Researcher: The surface in question belongs to FAD synthase, an enzyme that makes the cofactor FAD. Parts of a helix, a strand and several loops meet there, and arginines lie beside acidic and nonpolar residues. A nanobody covers the patch.

Target sequence: MKKVIAFGTFDHFHAGHESYLRQARELGEHLTVIIARDETVERLKGRRPDYSERERRKAVMRSGIAERVVLGQHGDKYAVLLKYKPDVIALGYDQFAFTIRLKKFLIDNGMDAKIVRLEPYKPEVHKTSIIRTQKLAGLEQAV

Starting nanobody: DVQLVESGGGLVQPGGSLRLSCAASESIADYVYMAWYRQGPGEQRELVAVIRFDGGAKYADSVKGRFTISRDNAKNMVYLLMSNLRPEDTAVYYCNRLRGEPWGQGTQVTVSS

A model of the two together, with the target as the first chain:
């Protein structure tokens, strides 16, 4: 079983987040999503997300894309990698700050996880498709 | 990873009932889906029931109306209540997260006169 891990804040969950998670899910058989904690986002970005970490976690869970959704740990942001030991680490195109020192962390801990950068969401193509699907049917309720 | 221990199986007559239990070694609240599978003699493991973190459930057509899956996230337990059992329900039953590994030992259910 190939295990994938993805990180994010997922404030105001939207089609771009969906595309991101679906790309991550395609990289393996099991996707774990790590939700950034409220205080971590505030410390790094200077303000809290509009939705609480529990609300943001529930939104990602409701999308049904991931198998597991957890809150991040306080302190060392890479500690979850030791806990879940993924085969693939999926990163957004713009998650540059998170990748600083990530390769060194993997080497220092004897981990051989592959780092994969995902493509940016292309709203013109996906937005039209999503709106049309929601209008016409809404029948894809698969597990 | 999570360890899963199934229990509650046994020998039962047709039309009988059993309640299977699954104890998880860590929190199942983080798993969007939990599931019961079964494997009959010489057969592939098949999905029987799936339950979502919020309680929504889906069933294989062969067991719909007779089986009920439930989960207790606080106790890290998943259950399968089986009613009106038939000989074709004879199998080893396994719980897991949906599409998960590894597998527990399972619990044998035998439906026979």
């Amino acid at each position: 079983m190939k295990k994938v891990i993805a990180f994010g804040t997922f404030d105001h969950f939207h089609a771009g987040h969906e595309s991101y998670l679906r790309q991550a899910r395609e990289l393996g058989e099991h996707l774990t999503v790590i939700i950034a904690r409220d205080e971590t986002v505030e410390r790094l970005k200077g303000r809290r997300p509009d939705y609480s970490e529990r609300e943001r976690r529930k939104a990602v869970m409701r999308s049904g894309i991931a198998e597991r959704v957890v809150l991040g740990q306080h302190g060392d942001k890479y500690a979850v990698l030791l806990k879940y030991k993924p085969d693939v680490i999926a990163l957004g195109y713009d998650q540059f700050a998170f990748t600083i020192r990530l390769k060194k962390f993997l080497i220092d801990n004897g981990m051989d996880a592959k780092i994969v950068r995902l493509e940016p969401y292309k709203p013109e193509v996906h937005k039209t498709s999503i709106i049309r699907t929601q209008k016409l049917a809404g029948l894809e309720q698969a597990v | 990873d999570v360890q899963l221990v199934e229990s509650g199986g046994g020998l039962v007559q047709p039309g009988g009932s059993l309640r299977l239990s699954c104890a998880a070694s860590e929190s199942i609240a983080d798993y969007v889906y939990m599931a019961w599978y079964r494997q009959g003699p010489g057969e592939q493991r098949e999905l029987v029931a799936v339950i979502r973190f919020d309680g929504g459930a889906k069933y294989a057509d062969s067991v719909k109306g007779r089986f009920t899956i439930s989960r207790d996230n606080a106790k890290n337990m998943v259950y399968l209540l089986m009613s009106n059992l038939r000989p074709e329900d004879t199998a080893v039953y396994y719980c897991n997260r949906l599409r998960g590994e590894p597998w527990g030992q399972g619990t044998q259910v035998t439906v026979s006169s």

What holds the two together at the outset?

Modeller: Mostly the nanobody's CDR1. Its D30 forms a salt bridge with target R57 and a backbone-to-backbone hydrogen bond with target V69, while its Y31 hydrogen-bonds to target R68. CDR2 covers target M61 and R62, and CDR3 reaches target E67 through R99. All of this, like every effect on binding discussed here, comes from a structure prediction model, not from a laboratory test. Residues are numbered sequentially along each chain.

Researcher: Take V32P first, in CDR1. What does V32 do in the working design?

Modeller: It packs on target M61 and shares a backbone-to-backbone hydrogen bond with target E67. The proline mutant scores below the working design, so V32 stays. P32 still packs on M61, but the bond to E67 is gone, and binder R52 loses its hydrogen bond to the backbone of target R62. Proline's rigid ring probably suits this stretch of backbone poorly.

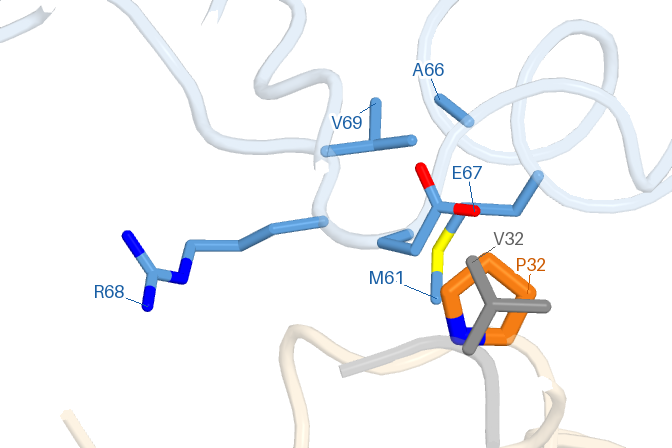
Close-up of V32P, with the old side chain gray, the new one orange and target residues M61, A66, E67, R68 and V69 blue. Dashes in these pictures mark polar contacts in a single prediction; the description keeps to bonds found in a majority of the models.

Researcher: And V32L, which keeps an ordinary backbone and adds bulk?

Modeller: The same two contacts are at stake, with M61 and E67. Here too the modelled interface deteriorates, and valine is kept. L32 retains the backbone bond to E67, but its side chain now lies against target G64 and E67 instead of M61. The larger side chain seems to give up a good nonpolar partner.

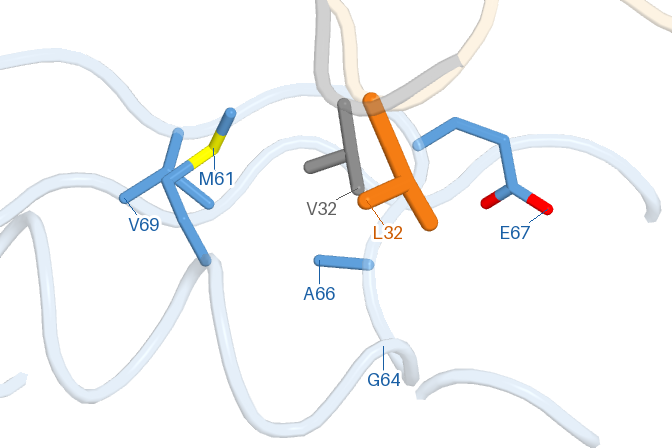
Close-up of V32L, with target residues M61, G64, A66, E67 and V69.

Researcher: Next along CDR1, Y33 packs on target V143. What if it becomes arginine, Y33R?

Modeller: This mutant scores above the working design and replaces it. R33 forms a salt bridge with target E67, and its side chain hydrogen-bonds to the backbone of target G64 and A66. A positive charge close to an acidic residue is the likely benefit.

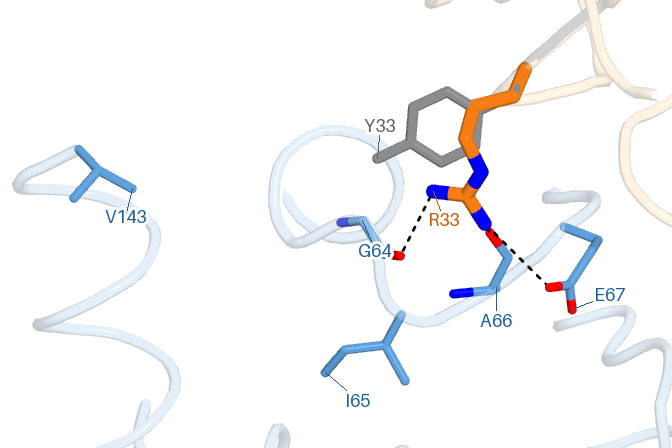
Close-up of Y33R, with target residues G64, I65, A66, E67 and V143.

Researcher: Now four substitutions at once: I28L/R97T/L98G/E101R. The first is in CDR1, the rest in CDR3.

Modeller: Beforehand, I28 has no lasting contact with the target, R97 sits near the like charge of target R68, L98 only grazes target E67, and E101 packs on target M1. Together the substitutions are predicted to improve binding, and all four are carried forward. R101 now packs on target E29 and forms a salt bridge with it. T97 lightly touches target H30 and E67, while L28 and G98 make no steady contact. Better charge pairing in CDR3 may explain the gain, but the four cannot be credited separately.

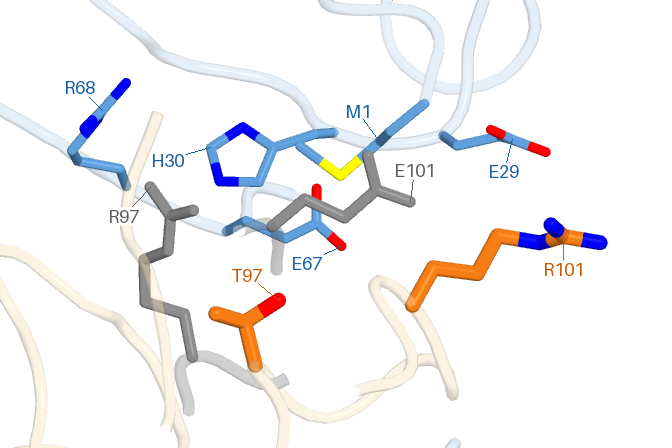
Close-up of R97T and E101R, with target residues M1, E29, H30, E67 and R68.

Researcher: Another group, D30Q/Y31F/V32G/K58I, falls mostly on CDR1. What is at risk?

Modeller: D30 has its salt bridge with target R57 and its backbone bond with V69; Y31 hydrogen-bonds to target R68; V32 packs on target M61, A66 and E67. Binder K58, in CDR2, has no steady partner. The mutant scores far below the working design, which stands. The model no longer finds a dependable arrangement of the two proteins, so there are no new contacts to read. Losing a charge, a hydroxyl and a nonpolar side chain together could weaken CDR1, though which loss matters most is unknown.

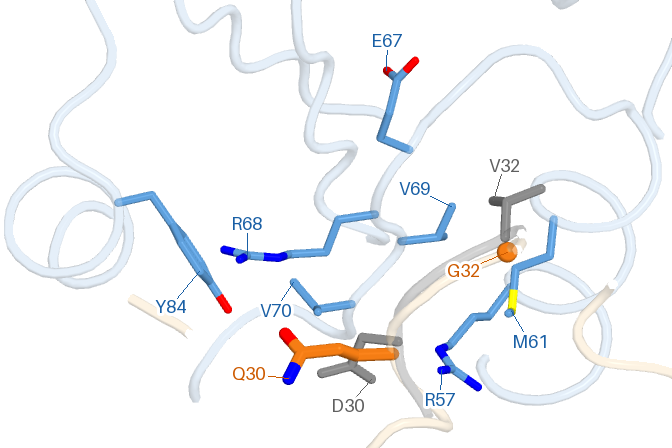
Close-up of D30Q and V32G, with target residues R57, M61, E67, R68, V69, V70 and Y84.

Researcher: R52F, in CDR2, swaps a charged chain for an aromatic one. R52 currently hydrogen-bonds to the backbone of target R62. Does its loss matter?

Modeller: Evidently not much: the modelled interface improves, and F52 joins the working design. The new ring packs on target A142. Nearby, binder R33 also packs on A142 and hydrogen-bonds to its backbone. A nonpolar ring probably suits this alanine better than a charged chain would.

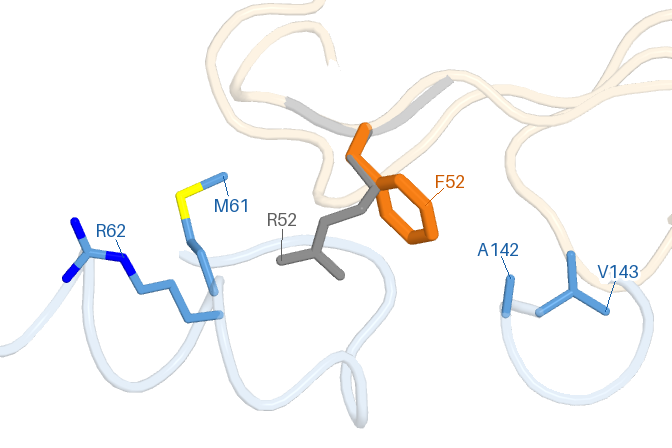
Close-up of R52F, with target residues M61, R62, A142 and V143.

Researcher: G98 in CDR3 just brushes target V143. Would G98V make more of that contact?

Modeller: It does, yet the mutant scores below the working design, and glycine remains. V98 packs on V143, but binder R101 loses its salt bridge with target E29. The added side chain may cost the loop more than it earns.

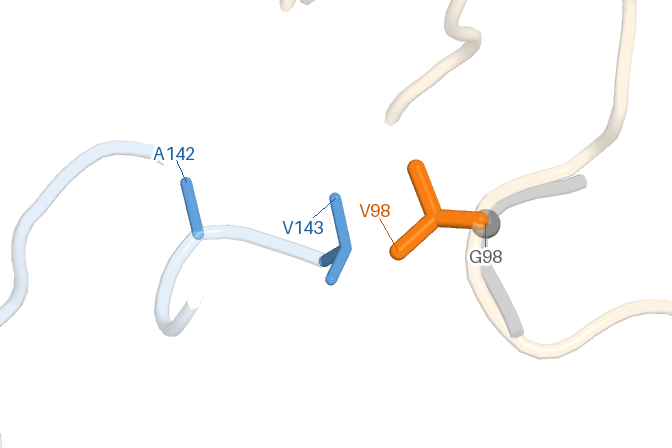
Close-up of G98V, with target residues A142 and V143.

Researcher: What about D30E, which keeps the charge on a longer chain? D30 pairs with target R57, packs on R68 and V70, and bonds to V69 through its backbone.

Modeller: Predicted binding is essentially unchanged, so D30 is retained. E30 keeps the packing and the backbone bond, but the salt bridge with R57 no longer appears. The preserved negative charge may be enough here, even without that close pairing.

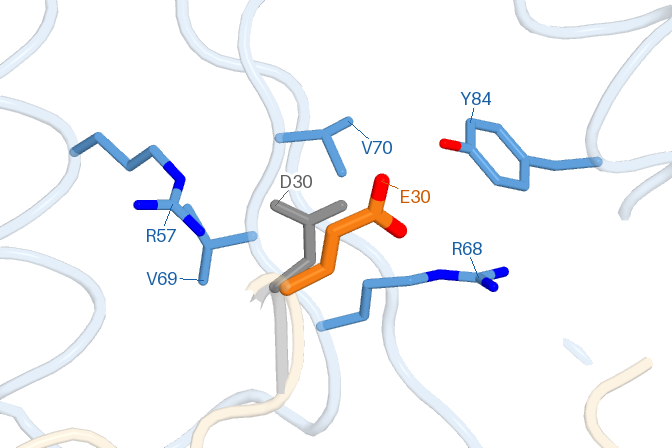
Close-up of D30E, with target residues R57, R68, V69, V70 and Y84.

Researcher: Then R33P/Y59F/T97I/R99K, spread over all three loops. What do those residues hold?

Modeller: Two of them hold a great deal. R33 and R99 each form a salt bridge with target E67; R33 also hydrogen-bonds to the backbone of G64, A66 and A142, and R99 to that of G28 and E29. Y59 and T97 make only light contacts. Binding is predicted to be severely impaired, and the mutant is dropped. No reliable pose emerges. Proline cannot replace the charge of R33, a plausible factor, but the four effects are not separable.

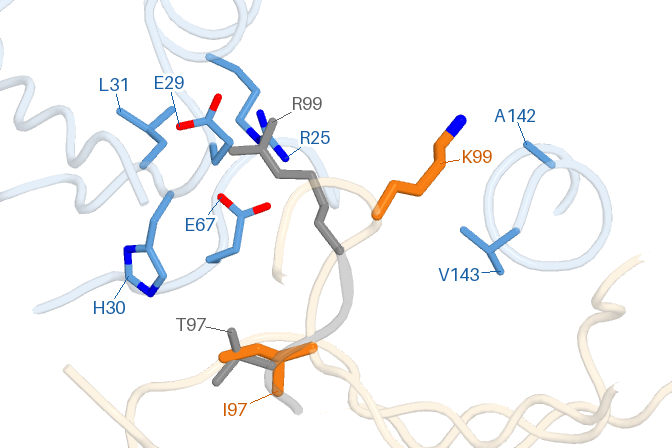
Close-up of R99K and T97I, with target residues R25, E29, H30, L31, E67, A142 and V143.

Researcher: Back to G98, still only brushing target V143. Does G98L fare any differently from valine?

Modeller: No, this one also scores below the working design, which keeps its glycine. L98 packs on V143, while binder V32 loses its contact with target A66 and R33 its hydrogen bond to the backbone of A142. As with valine, extra bulk seems to disturb better contacts nearby.

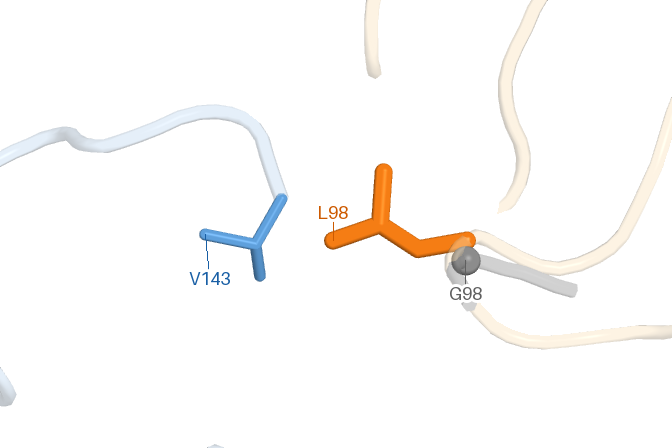
Close-up of G98L, with target residue V143.

Researcher: Y59F alone, then, in CDR2. Y59 barely reaches target L139.

Modeller: The score hardly moves, and Y59 stays. F59 has no steady contact, and binder R33 no longer packs on A142. The hydroxyl removed was probably doing little for binding.

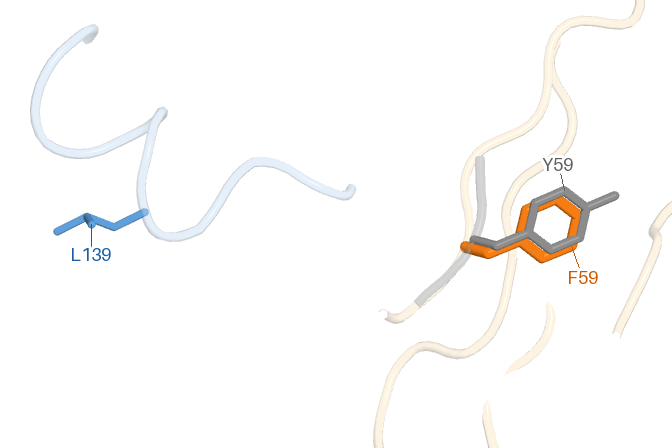
Close-up of Y59F, with target residue L139.

Researcher: Consider Y31H/R33W/V50Q/P102V. Y31 bonds to target R68, R33 pairs with E67, V50 packs on L139 and A142, and P102 packs on M1.

Modeller: The modelled interface deteriorates sharply, so none of these is adopted. The nanobody shifts on the target. H31, W33 and V102 make only glancing contacts, Q50 makes none, and binder F52 comes away from A142. Tryptophan has no charge to offer E67, which may contribute, but the blame cannot be divided.

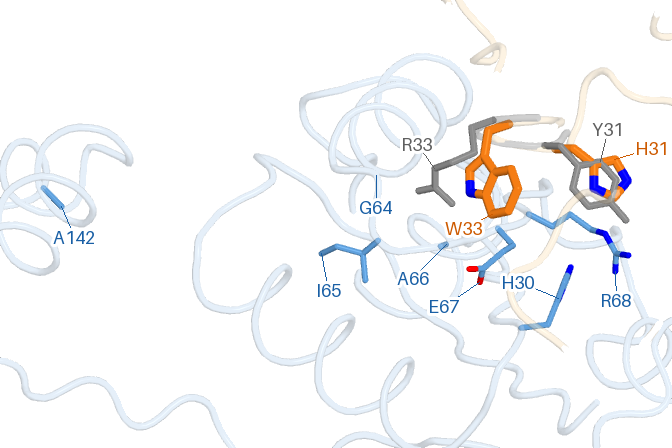
Close-up of R33W and Y31H, with target residues H30, G64, I65, A66, E67, R68 and A142.

Researcher: And F53L/Y59W/T97N/G98L? F53, in CDR2, packs on target K58, M61 and R62; the other three have only light contacts.

Modeller: That mutant falls far below the working design and is set aside. L53 keeps only M61, W59 finds no steady partner, and N97 grazes E67. L98 gains packing on M1, H30 and E67. Leucine at 53 covers less surface than phenylalanine, a possible factor, and G98L is already unfavorable alone.

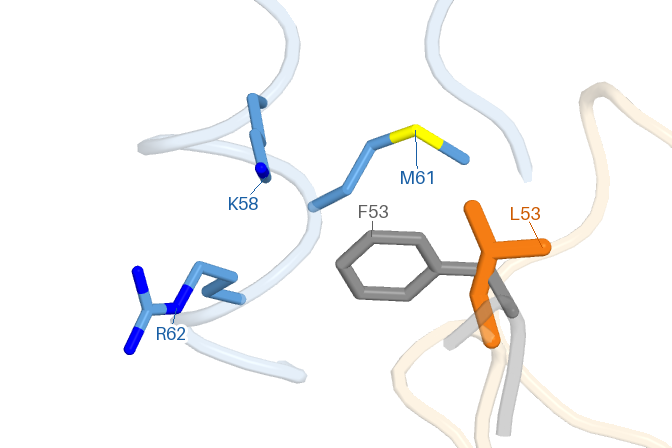
Close-up of F53L, with target residues K58, M61 and R62.

Researcher: V50Y puts a large ring where valine packs on target L139 and A142. Is there room?

Modeller: Apparently not enough: the mutant scores below the working design, and V50 is kept. Y50 makes no steady contact, and binder R33 loses its salt bridge with E67. R99 gains hydrogen bonds to the backbone of G64 and I65, without rescuing the score. Tyrosine's size is the likely problem.

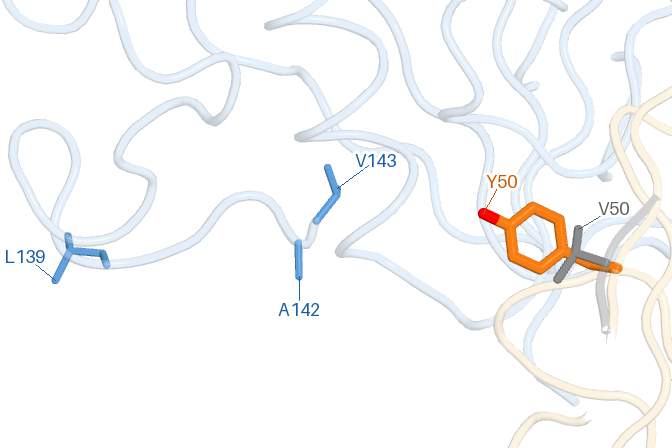
Close-up of V50Y, with target residues L139, A142 and V143.

Researcher: R33Y/T97R/G98L/R101E restores the starting residue at four positions. R33 and R101 now have salt bridges with target E67 and E29; T97 and G98 contribute only light touches.

Modeller: Binding is predicted to be much weaker, so the working design is unchanged. The pose shifts. Y33 hydrogen-bonds to the backbone of G64, R97 again sits near the like charge of R68, and L98 and E101 barely make contact. Two favorable charge pairs are lost, a likely contributor, although the four changes remain entangled.

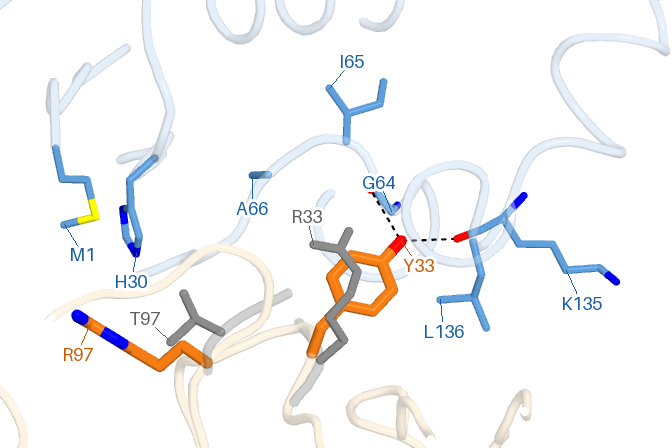
Close-up of R33Y and T97R, with target residues M1, H30, G64, I65, A66, K135 and L136.

Researcher: Last, R99I. R99 has its salt bridge with E67 and hydrogen bonds to the backbone of G28 and E29.

Modeller: The isoleucine mutant scores below the working design, and R99 stays. I99 packs on target M1, H30 and E67, but a nonpolar chain cannot replace the charge and hydrogen bonds, which probably accounts for the drop.

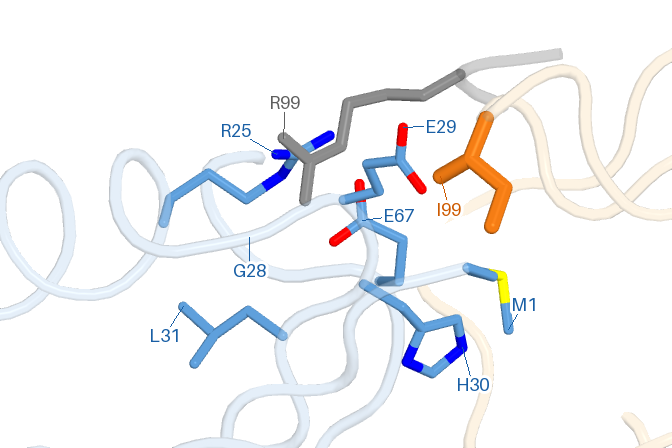
Close-up of R99I, with target residues M1, R25, G28, E29, H30, L31 and E67.

Researcher: Which design stands at the end?

Modeller: The one carrying I28L/Y33R/R52F/R97T/L98G/E101R, which scores far above the start.

Final design: DVQLVESGGGLVQPGGSLRLSCAASESLADYVRMAWYRQGPGEQRELVAVIFFDGGAKYADSVKGRFTISRDNAKNMVYLLMSNLRPEDTAVYYCNTGRGRPWGQGTQVTVSS

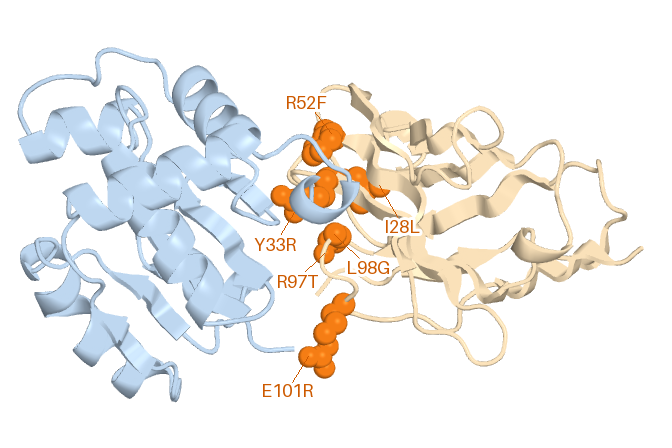
The whole final complex, with the target pale blue, the binder pale orange and the side chains that differ from the start shown as orange spheres.

Researcher: So what does this target want from a binder?

Modeller: The predictions favor arginine at 33 and 99, where its charge and hydrogen bonds serve E67 and the neighboring backbone. Arginine at 101, facing E29, looks helpful too, but it was only changed alongside others. Position 30 favors an acidic residue, aspartate or glutamate, among the target's arginines. Position 32 favors valine over leucine or proline.

In CDR2, a compact nonpolar residue suits 50, and phenylalanine suits 52, near A142. Phenylalanine at 53 and tyrosine at 31 have good contacts, but their replacements were tested only in groups. Position 59 tolerates losing its hydroxyl.

What should be avoided is bulk at 98, where both valine and leucine cost more than their new contacts return, and bulk at 50. It also seems unwise to trade the arginines facing E67 for uncharged residues. An extra contact, by itself, does not promise better predicted binding.